# Designing a nanobody against a PqqD family protein

The target was a PqqD family protein from Bacteroidales, possibly a single domain of it. Its binding site was largely helical, combining a hydrophobic patch with polar side chains and loop backbone available for hydrogen bonding.

Target sequence: MRIRKGFVLRKICGEWVIEGEGLEQIDFNKLVILNTSAAYLWEQVEEKEFSVEQLADLLIKRYGIARELAVRDAASLCEQWVKVGLVE

Starting nanobody (VHH, 116 residues): QVQLVESGGGLVRTGGSLRLSCAASGSSFTIYIAKWYRQAPGLQREWIATIYRNGENEYASSVEGRFTGSRENEETVYLYLNNLEPEDTAVYYCEVERLSDGRNYWGQGTQVTVSS

In silico complex, binder last:
Amino acid sequence: MRIRKGFVLRKICGEWVIEGEGLEQIDFNKLVILNTSAAYLWEQVEEKEFSVEQLADLLIKRYGIARELAVRDAASLCEQWVKVGLVE
Amino acid sequence: QVQLVESGGGLVRTGGSLRLSCAASGSSFTIYIAKWYRQAPGLQREWIATIYRNGENEYASSVEGRFTGSRENEETVYLYLNNLEPEDTAVYYCEVERLSDGRNYWGQGTQVTVSS
Repeated sequence: MRIRKGFVLRKICGEWVIEGEGLEQIDFNKLVILNTSAAYLWEQVEEKEFSVEQLADLLIKRYGIARELAVRDAASLCEQWVKVGLVE
Repeated sequence: QVQLVESGGGLVRTGGSLRLSCAASGSSFTIYIAKWYRQAPGLQREWIATIYRNGENEYASSVEGRFTGSRENEETVYLYLNNLEPEDTAVYYCEVERLSDGRNYWGQGTQVTVSS
């Protein structure tokens, strides 16, 4: 999967915010702010093809969590990003 | 449902100690980063500590050397309050990151009262 073109992550007043370029911003009232961990993953896979397993590997490297927890959390986050139209 | 609960507050004399806990419960909750804040009556909420999984925690200068954070497990963190002063009287809040939905969660707060 891949982050759709036209979405950029910005840090604004201490918050990680996804902004749409042009008219894309209209549809993101539900997922405007990312927490620090989700923002980290977004930055690592921006402009790239990626998988749930690659996100899980990044979480394990950064936070030292068990693989089964990392895979579960990464899969859930990807599901949310697909649902709100951020990834394809 | 996700629940985040602070506990361990109470009344203690100046110079005393307390251990606050912040526990997450619910399906698929893992604490990645936890932050502690406090709010005294009539004041704005103040950041006091950030607890990382690697133990390289950060503290506000007002509490550094007296307060120590630690992580119990995937779902629980602690904040140890030592050498408490009356000005430490506040409601203490925990904020945690949940990755599965990309959001942060707050607890209800726990009251700490330090008497002279």

All structures and binding outcomes here were computed, and none was measured. Residues are numbered sequentially along each chain, without an antibody numbering scheme. Each step mutated the running best, the most favorable binder up to that point, and was compared with it.

## Step 1: p.Glu97Arg/p.Leu99Trp

The CDR3 pair p.Glu97Arg/p.Leu99Trp was predicted to weaken binding greatly, so the starting design stayed. Binder Glu97 had hydrogen-bonded to the side chains and backbone of target Thr36 and Ser37, while binder Leu99 nestled among target Ser37, Ala38, Leu41, Leu59, Asp73 and Leu77. The variant could not be placed reliably. Reversing the charge at 97 or crowding the pocket at 99 could each have been responsible.

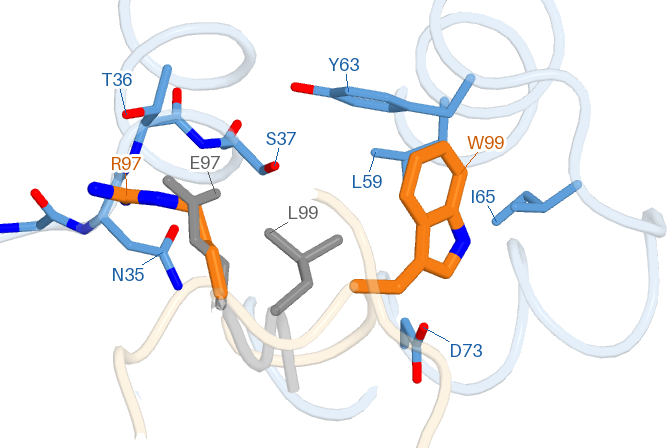
The p.Glu97Arg/p.Leu99Trp variant is laid onto the earlier pose, with old side chains gray, new ones orange and target residues, including Thr36, Ser37 and Leu59, blue. Dashes in these pictures mark polar contacts in a single prediction; some don't hold up in repeat predictions, and the text doesn't count them.

## Step 2: p.Asp101Asn/p.Asn104Ala

Computed binding went down sharply with p.Asp101Asn/p.Asn104Ala, which was discarded. In CDR3, Asp101 had only grazed target Leu77 and Gln80, and Asn104 had just reached target Asn35. No dependable binding mode emerged, and such light contacts did not explain so large a loss.

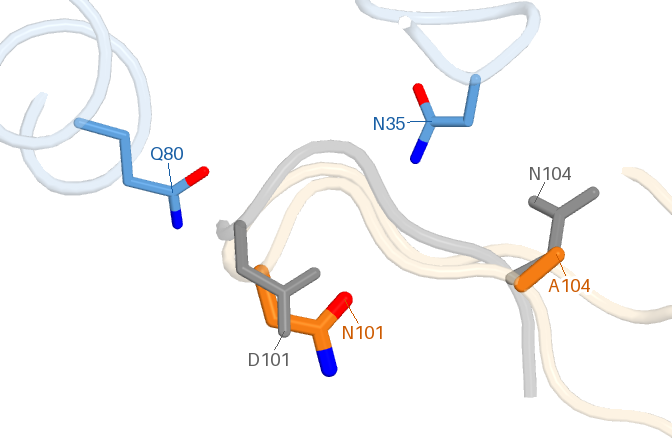
The mutations p.Asp101Asn/p.Asn104Ala appear with target Asn35 and Gln80.

## Step 3: p.Arg98Gly

With p.Arg98Gly, computed binding was essentially unchanged, and the running best kept its arginine. This CDR3 residue hydrogen-bonded to target Asn35 through its backbone, which glycine also did. Binder Arg53 and Glu97 lost some contacts, but the side chain at 98 appeared dispensable.

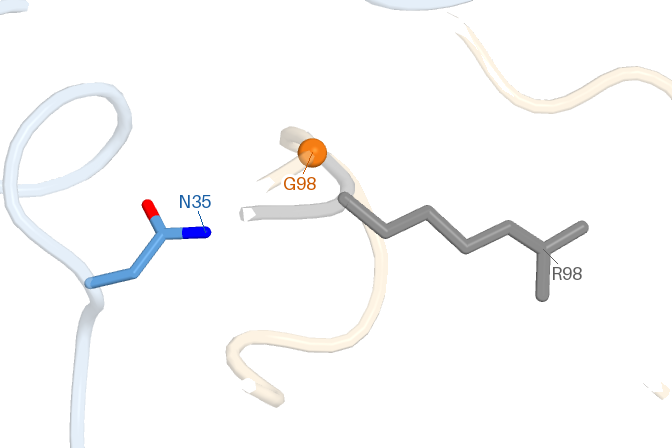
The mutation p.Arg98Gly is shown beside target Asn35.

## Step 4: p.Tyr32Asn/p.Arg53Ser

The p.Tyr32Asn/p.Arg53Ser variant was expected to be a weaker binder and was dropped. Tyr32 in CDR1 had lain against target Leu59, Tyr63, Ile65 and Asp73, hydrogen-bonding to the last. Arg53 in CDR2 had touched target Tyr63 and Ile65 and bonded to the Tyr63 backbone. The new pose was uncertain, but two small polar residues probably covered this nonpolar surface poorly.

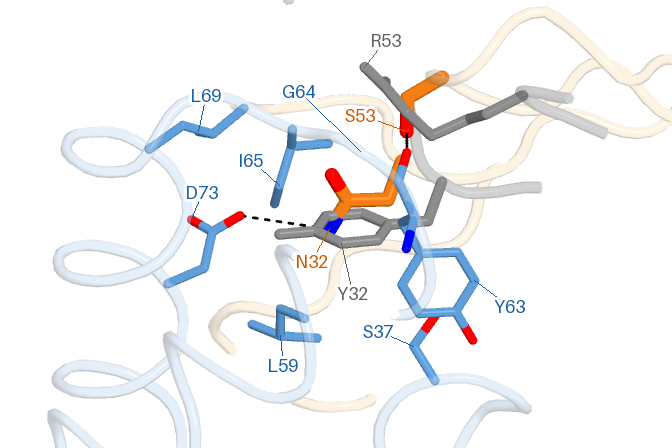
Target Leu59, Tyr63, Ile65 and Asp73 are drawn around p.Tyr32Asn/p.Arg53Ser.

## Step 5: p.Thr30Trp/p.Leu99Trp

The combination p.Thr30Trp/p.Leu99Trp was computed to be highly unfavorable and was not kept. Thr30 in CDR1 had skimmed target Ile65, Leu69 and Asp73, whereas binder Leu99 was closely surrounded. As in step 1, a variant carrying Trp99 found no convincing placement. This suggested a pocket too small for an indole ring, although neither step isolated that mutation.

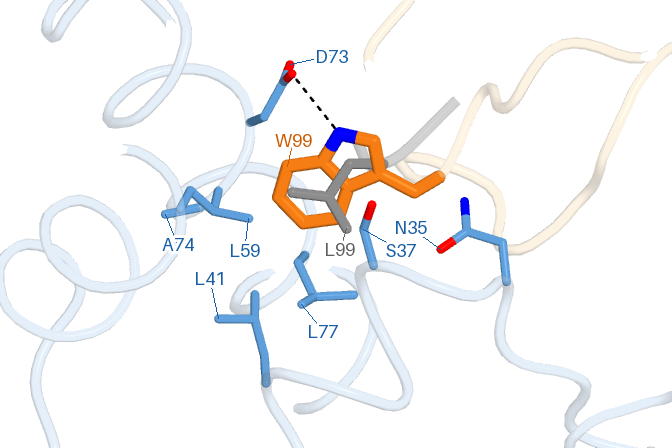
The p.Leu99Trp mutation is shown among target Leu41, Leu59, Asp73 and Leu77.

## Step 6: p.Tyr32Ile

On its own, p.Tyr32Ile was predicted to weaken binding severely, so Tyr32 stayed. The model gave no trustworthy complex. Isoleucine is hydrophobic, but it lacks both the flat ring that lay against target Leu59, Tyr63 and Ile65 and a hydroxyl to bond with target Asp73. Hydrophobicity alone therefore seemed insufficient here.

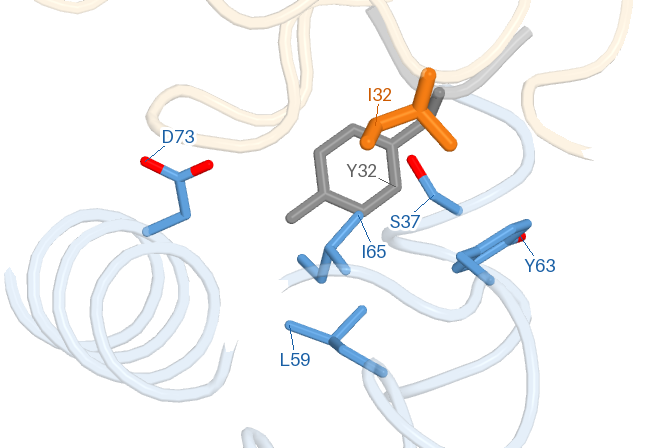
The mutation p.Tyr32Ile appears with target Leu59, Tyr63, Ile65 and Asp73.

## Step 7: p.Arg53Tyr/p.Glu97Asp

The p.Arg53Tyr/p.Glu97Asp variant was predicted to bind more tightly and became the running best. In CDR2, Tyr53 gave up arginine's hydrogen bond to the target Tyr63 backbone, but covered target Gly64 as well as Tyr63 and Ile65. In CDR3, Asp97 kept the bonds to the backbone of target Thr36 and Ser37 while losing those to their side chains. Binder Asn104 also settled against target Asn35.

A ring can lie flat on a loop, and a short carboxylate suits the exposed amides at the start of a helix. Either mutation could thus have supplied the gain.

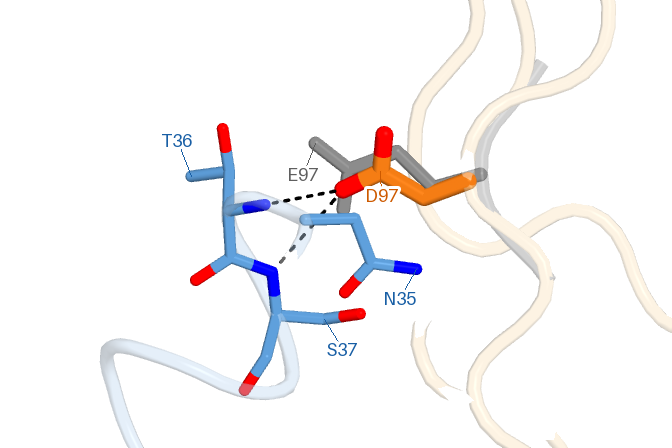
The p.Glu97Asp mutation is shown with target Asn35, Thr36 and Ser37.

## Step 8: p.Thr30Gly

Computed binding went down with p.Thr30Gly, and threonine was retained. In the running best, this CDR1 threonine now leaned on target Ile65 and hydrogen-bonded to target Arg72. Glycine made no lasting contact and may also have loosened the loop. A new contact between binder Tyr32 and target Leu69 evidently did not compensate.

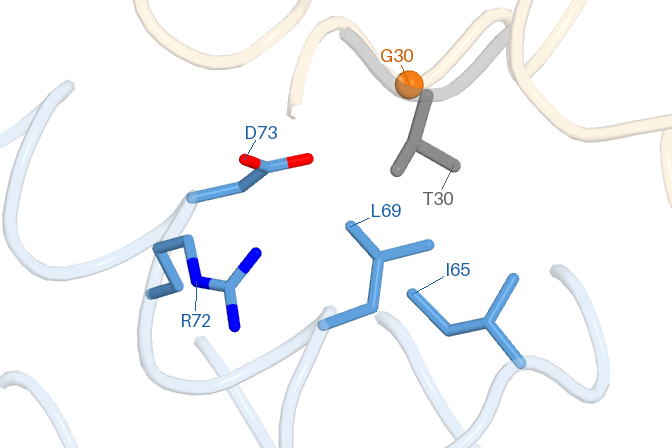
Target Ile65, Leu69, Arg72 and Asp73 are drawn near p.Thr30Gly.

## Step 9: p.Ser28Gln/p.Ser100Ala

Together, p.Ser28Gln/p.Ser100Ala were predicted to strengthen binding, and both were carried forward. Gln28 in CDR1 rested against target Arg72, as serine had. Ala100 in CDR3 lost serine's contact with target Asp73 but preserved its backbone hydrogen bonds to target Ser76 and Leu77. Binder Asp97 gained a bond to the side chain of target Ser37. That bond may have helped, but the contacts did not single out either mutation.

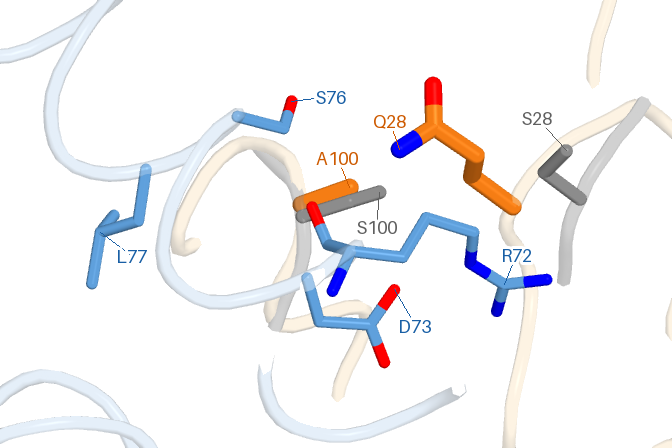
The mutations p.Ser28Gln/p.Ser100Ala appear with target Arg72, Asp73, Ser76 and Leu77.

## Step 10: p.Ile33Leu/p.Ala100Leu

The p.Ile33Leu/p.Ala100Leu variant was predicted to bind far more weakly and was set aside. Binder Ile33 in CDR1 had bridged target Thr36 and Tyr63, and the binder backbone at Ala100 had bonded to target Ser76 and Leu77. With no reliable structure for the variant, altered branching at 33 and added bulk at 100 were both plausible causes.

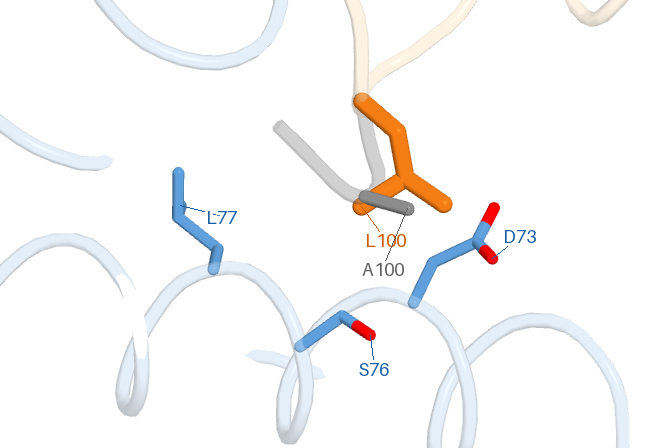
The p.Ala100Leu mutation is shown beside target Asp73, Ser76 and Leu77.

## Step 11: p.Leu99Trp/p.Gly102Glu

Computed binding went down steeply with p.Leu99Trp/p.Gly102Glu, leaving the running best unchanged. In CDR3, Leu99 had filled the hydrophobic pocket, and Gly102 had paired backbone to backbone with target Asn35. Once again a Trp99 variant had no well-defined pose, consistent with crowding, though a side chain at 102 could also have distorted the loop.

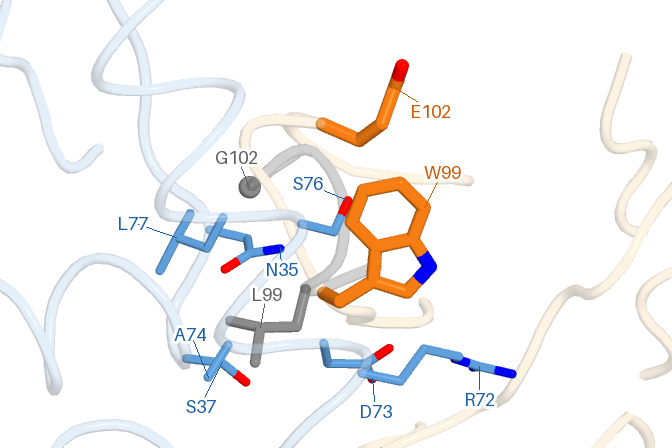
Target Asn35, Ser37, Asp73 and Leu77 are drawn around p.Leu99Trp/p.Gly102Glu.

## Step 12: p.Asn54Arg/p.Arg98Thr

The pair p.Asn54Arg/p.Arg98Thr was computed to be strongly unfavorable and was rejected. In CDR2, Asn54 had hydrogen-bonded to the backbone of target Arg62; Arg54 instead touched target Tyr63 and bonded to its backbone. Thr98 in CDR3 kept the backbone bond to target Asn35.

The likelier cost lay elsewhere. Binder Leu99 lost contact with target Leu41 and Leu77, and binder Tyr53 with target Gly64, although binder Asp101 gained target Gln80. New peripheral contacts apparently could not offset a poorly seated core.

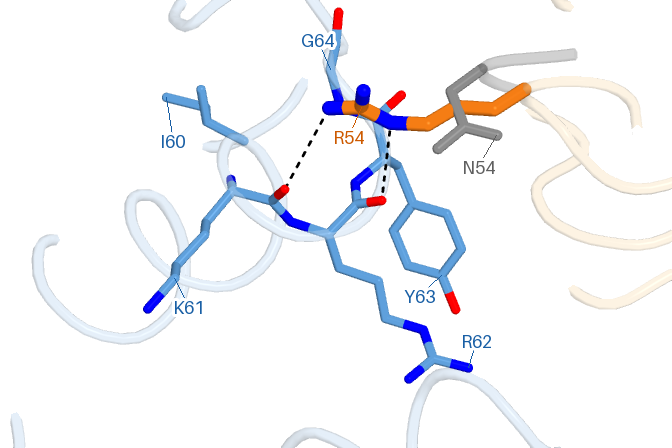
The p.Asn54Arg mutation appears with target Arg62, Tyr63 and Gly64.

## Step 13: p.Asn104Tyr

With p.Asn104Tyr, the nanobody was expected to be a stronger binder, and it became the running best. Asn104 in CDR3 had simply rested on target Asn35. Tyrosine kept that contact and added hydrogen bonds to the backbone and side chain of target Thr36. The gain belonged to this mutation alone, probably because the long, rigid side chain carried a hydroxyl to partners beyond asparagine's reach.

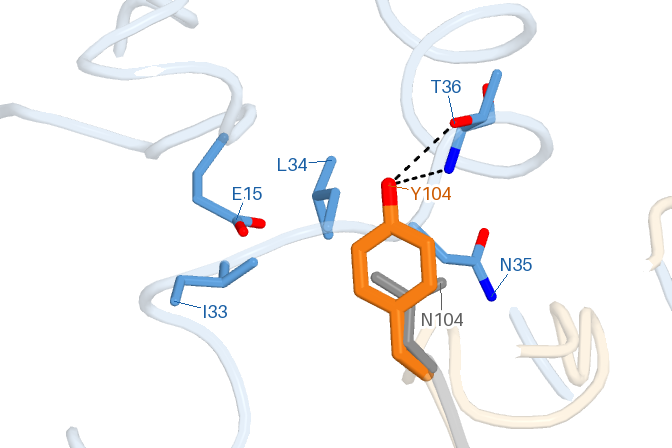
The mutation p.Asn104Tyr is shown with target Leu34, Asn35 and Thr36.

## Step 14: p.Ala100Leu

By itself, p.Ala100Leu was predicted to weaken binding greatly, so alanine stayed. The CDR3 backbone here had bonded to target Ser76 and Leu77, and the variant could not be positioned with confidence. Serine and alanine had both fitted, which suggested that only a small side chain let the loop approach this helix. Leucine at 100 could therefore have sufficed for the loss in step 10.

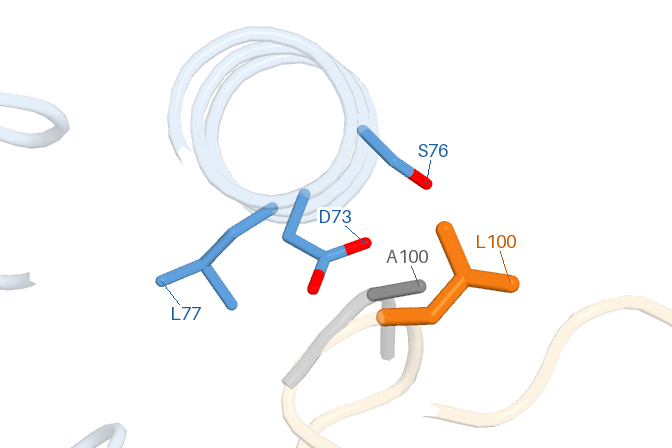
Target Asp73, Ser76 and Leu77 are drawn next to p.Ala100Leu.

## Step 15: p.Gln28Asn/p.Thr30Trp

The CDR1 variant p.Gln28Asn/p.Thr30Trp was predicted to bind much more weakly and was discarded. Asn28 replaced glutamine's packing against target Arg72 with a hydrogen bond. Trp30 lay against target Leu69 and Arg72, whereas Thr30 had made only faint contacts in this running best.

Meanwhile binder Ile33 lost target Thr36, binder Tyr53 lost target Tyr63, and binder Asn54 lost its backbone bond to that tyrosine. The bulky ring may have levered its neighbors away, although its effect was not isolated.

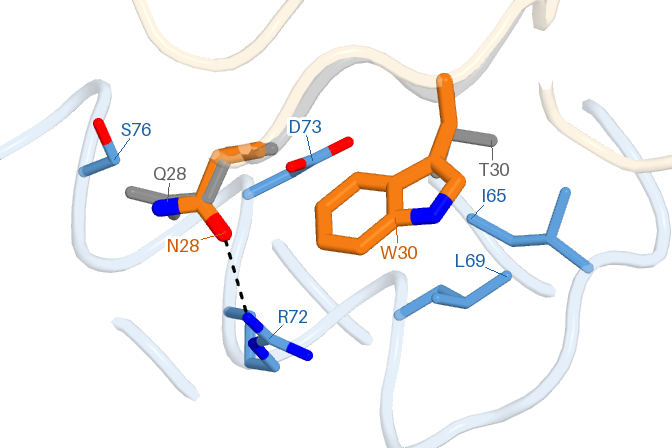
The mutations p.Gln28Asn/p.Thr30Trp appear with target Ile65, Leu69 and Arg72.

## Step 16: p.Gly102Asp/p.Arg103Leu

Computed binding went down markedly with p.Gly102Asp/p.Arg103Leu, and neither mutation was kept. In CDR3, Leu103 preserved arginine's backbone bond to target Asn35. Asp102 touched target Leu34 and bonded to the Asn35 backbone through its side chain, replacing glycine's main-chain pairing. Farther away, binder Asn54 lost its hold on target Tyr63, and framework Glu74 left target Leu69. A local rearrangement may thus have shifted the whole binder.

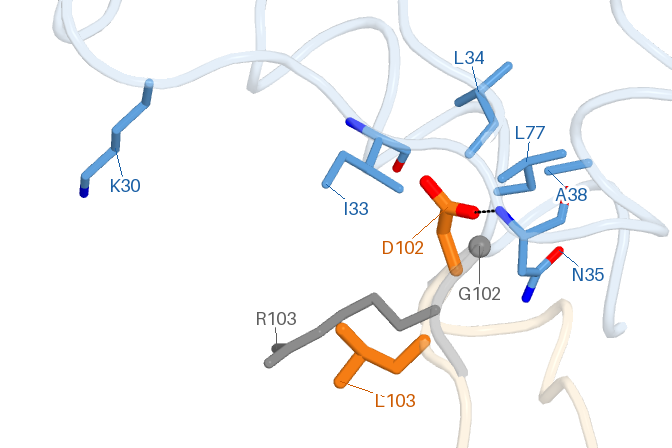
Target Leu34, Asn35 and Ala38 are drawn with p.Gly102Asp/p.Arg103Leu.

## Step 17: p.Gln28Asp/p.Ala100Leu

The p.Gln28Asp/p.Ala100Leu variant was expected to be a far weaker binder and was dropped. Binder Gln28 had leaned on target Arg72, and binder Ala100 had bonded to target Ser76 and Leu77. Aspartate could in principle pair with that arginine, but no credible pose emerged to show it. Given step 14, Leu100 was the likely cause.

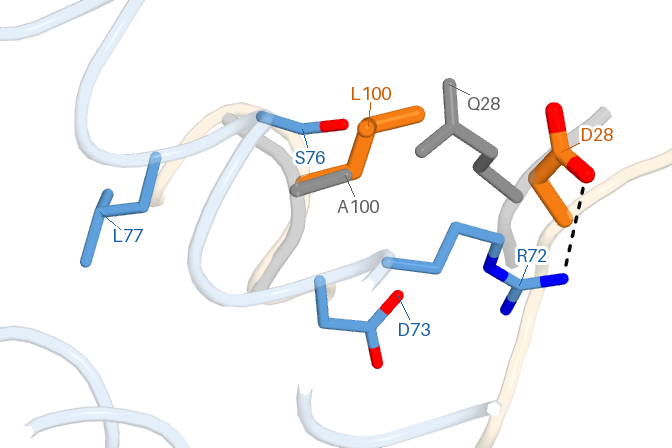
The mutations p.Gln28Asp/p.Ala100Leu are shown with target Arg72, Ser76 and Leu77.

## Step 18: p.Asp101Phe

The mutation p.Asp101Phe was computed to be very unfavorable, and the running best stood. Asp101 in CDR3 had only brushed target Leu77 and Gln80, and the variant's placement was unresolved, so contacts did not explain the result. Taken with step 2, it hinted that aspartate supported the loop's shape or supplied a useful charge.

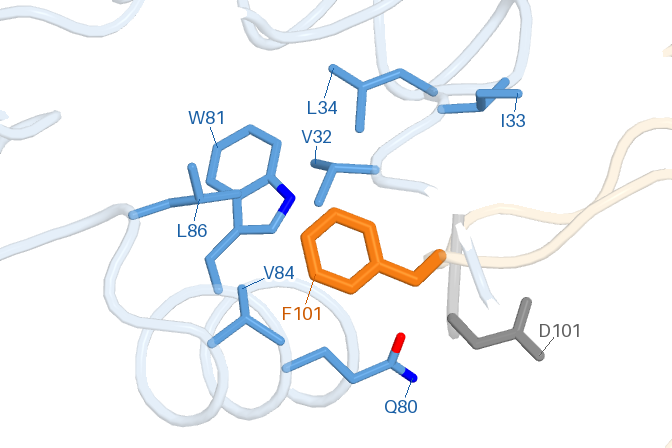
The mutation p.Asp101Phe appears with target Leu34, Gln80, Trp81 and Val84.

## The final design

The best design overall came from step 13 and carried p.Ser28Gln/p.Arg53Tyr/p.Glu97Asp/p.Ser100Ala/p.Asn104Tyr. It was predicted to bind far more tightly than the starting nanobody, with a confidently modelled interface.

Final sequence: QVQLVESGGGLVRTGGSLRLSCAASGSQFTIYIAKWYRQAPGLQREWIATIYYNGENEYASSVEGRFTGSRENEETVYLYLNNLEPEDTAVYYCEVDRLADGRYYWGQGTQVTVSS

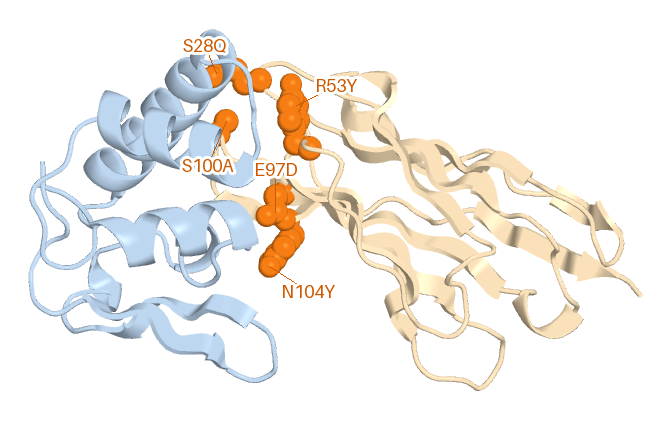
The whole final complex is shown with the target pale blue, the binder pale orange and side chains that differ from the start as orange spheres.

## What this target wanted from a binder

The predictions favored a closely fitted hydrophobic core. Binder Leu99 occupied the pocket lined by target Ala38, Leu41, Leu59 and Leu77, while binder Tyr32 offered a ring to target Tyr63 and Ile65 and a hydroxyl to target Asp73. Binder Ile33 and Tyr53 extended the packing around target Tyr63.

Beside that core, they favored hydrogen bonds to target Asn35, Thr36 and Ser37. These came from an acidic residue at binder position 97, tyrosine at 104, binder Lys35 and the CDR3 backbone at 98, 102 and 103. The preferred binders also kept a small residue at 100, glycine at 102, threonine at 30 and aspartate at 101.

The clearest mutations to avoid, each computed to be unfavorable alone, placed isoleucine at 32, leucine at 100, phenylalanine at 101 or, less severely, glycine at 30. Tryptophan at 30 or 99 and acidic residues at 102 were tested only in pairs, but always accompanied large predicted losses. Overall, the predictions favored added contacts that left the core seated and the CDR3 backbone close to the target.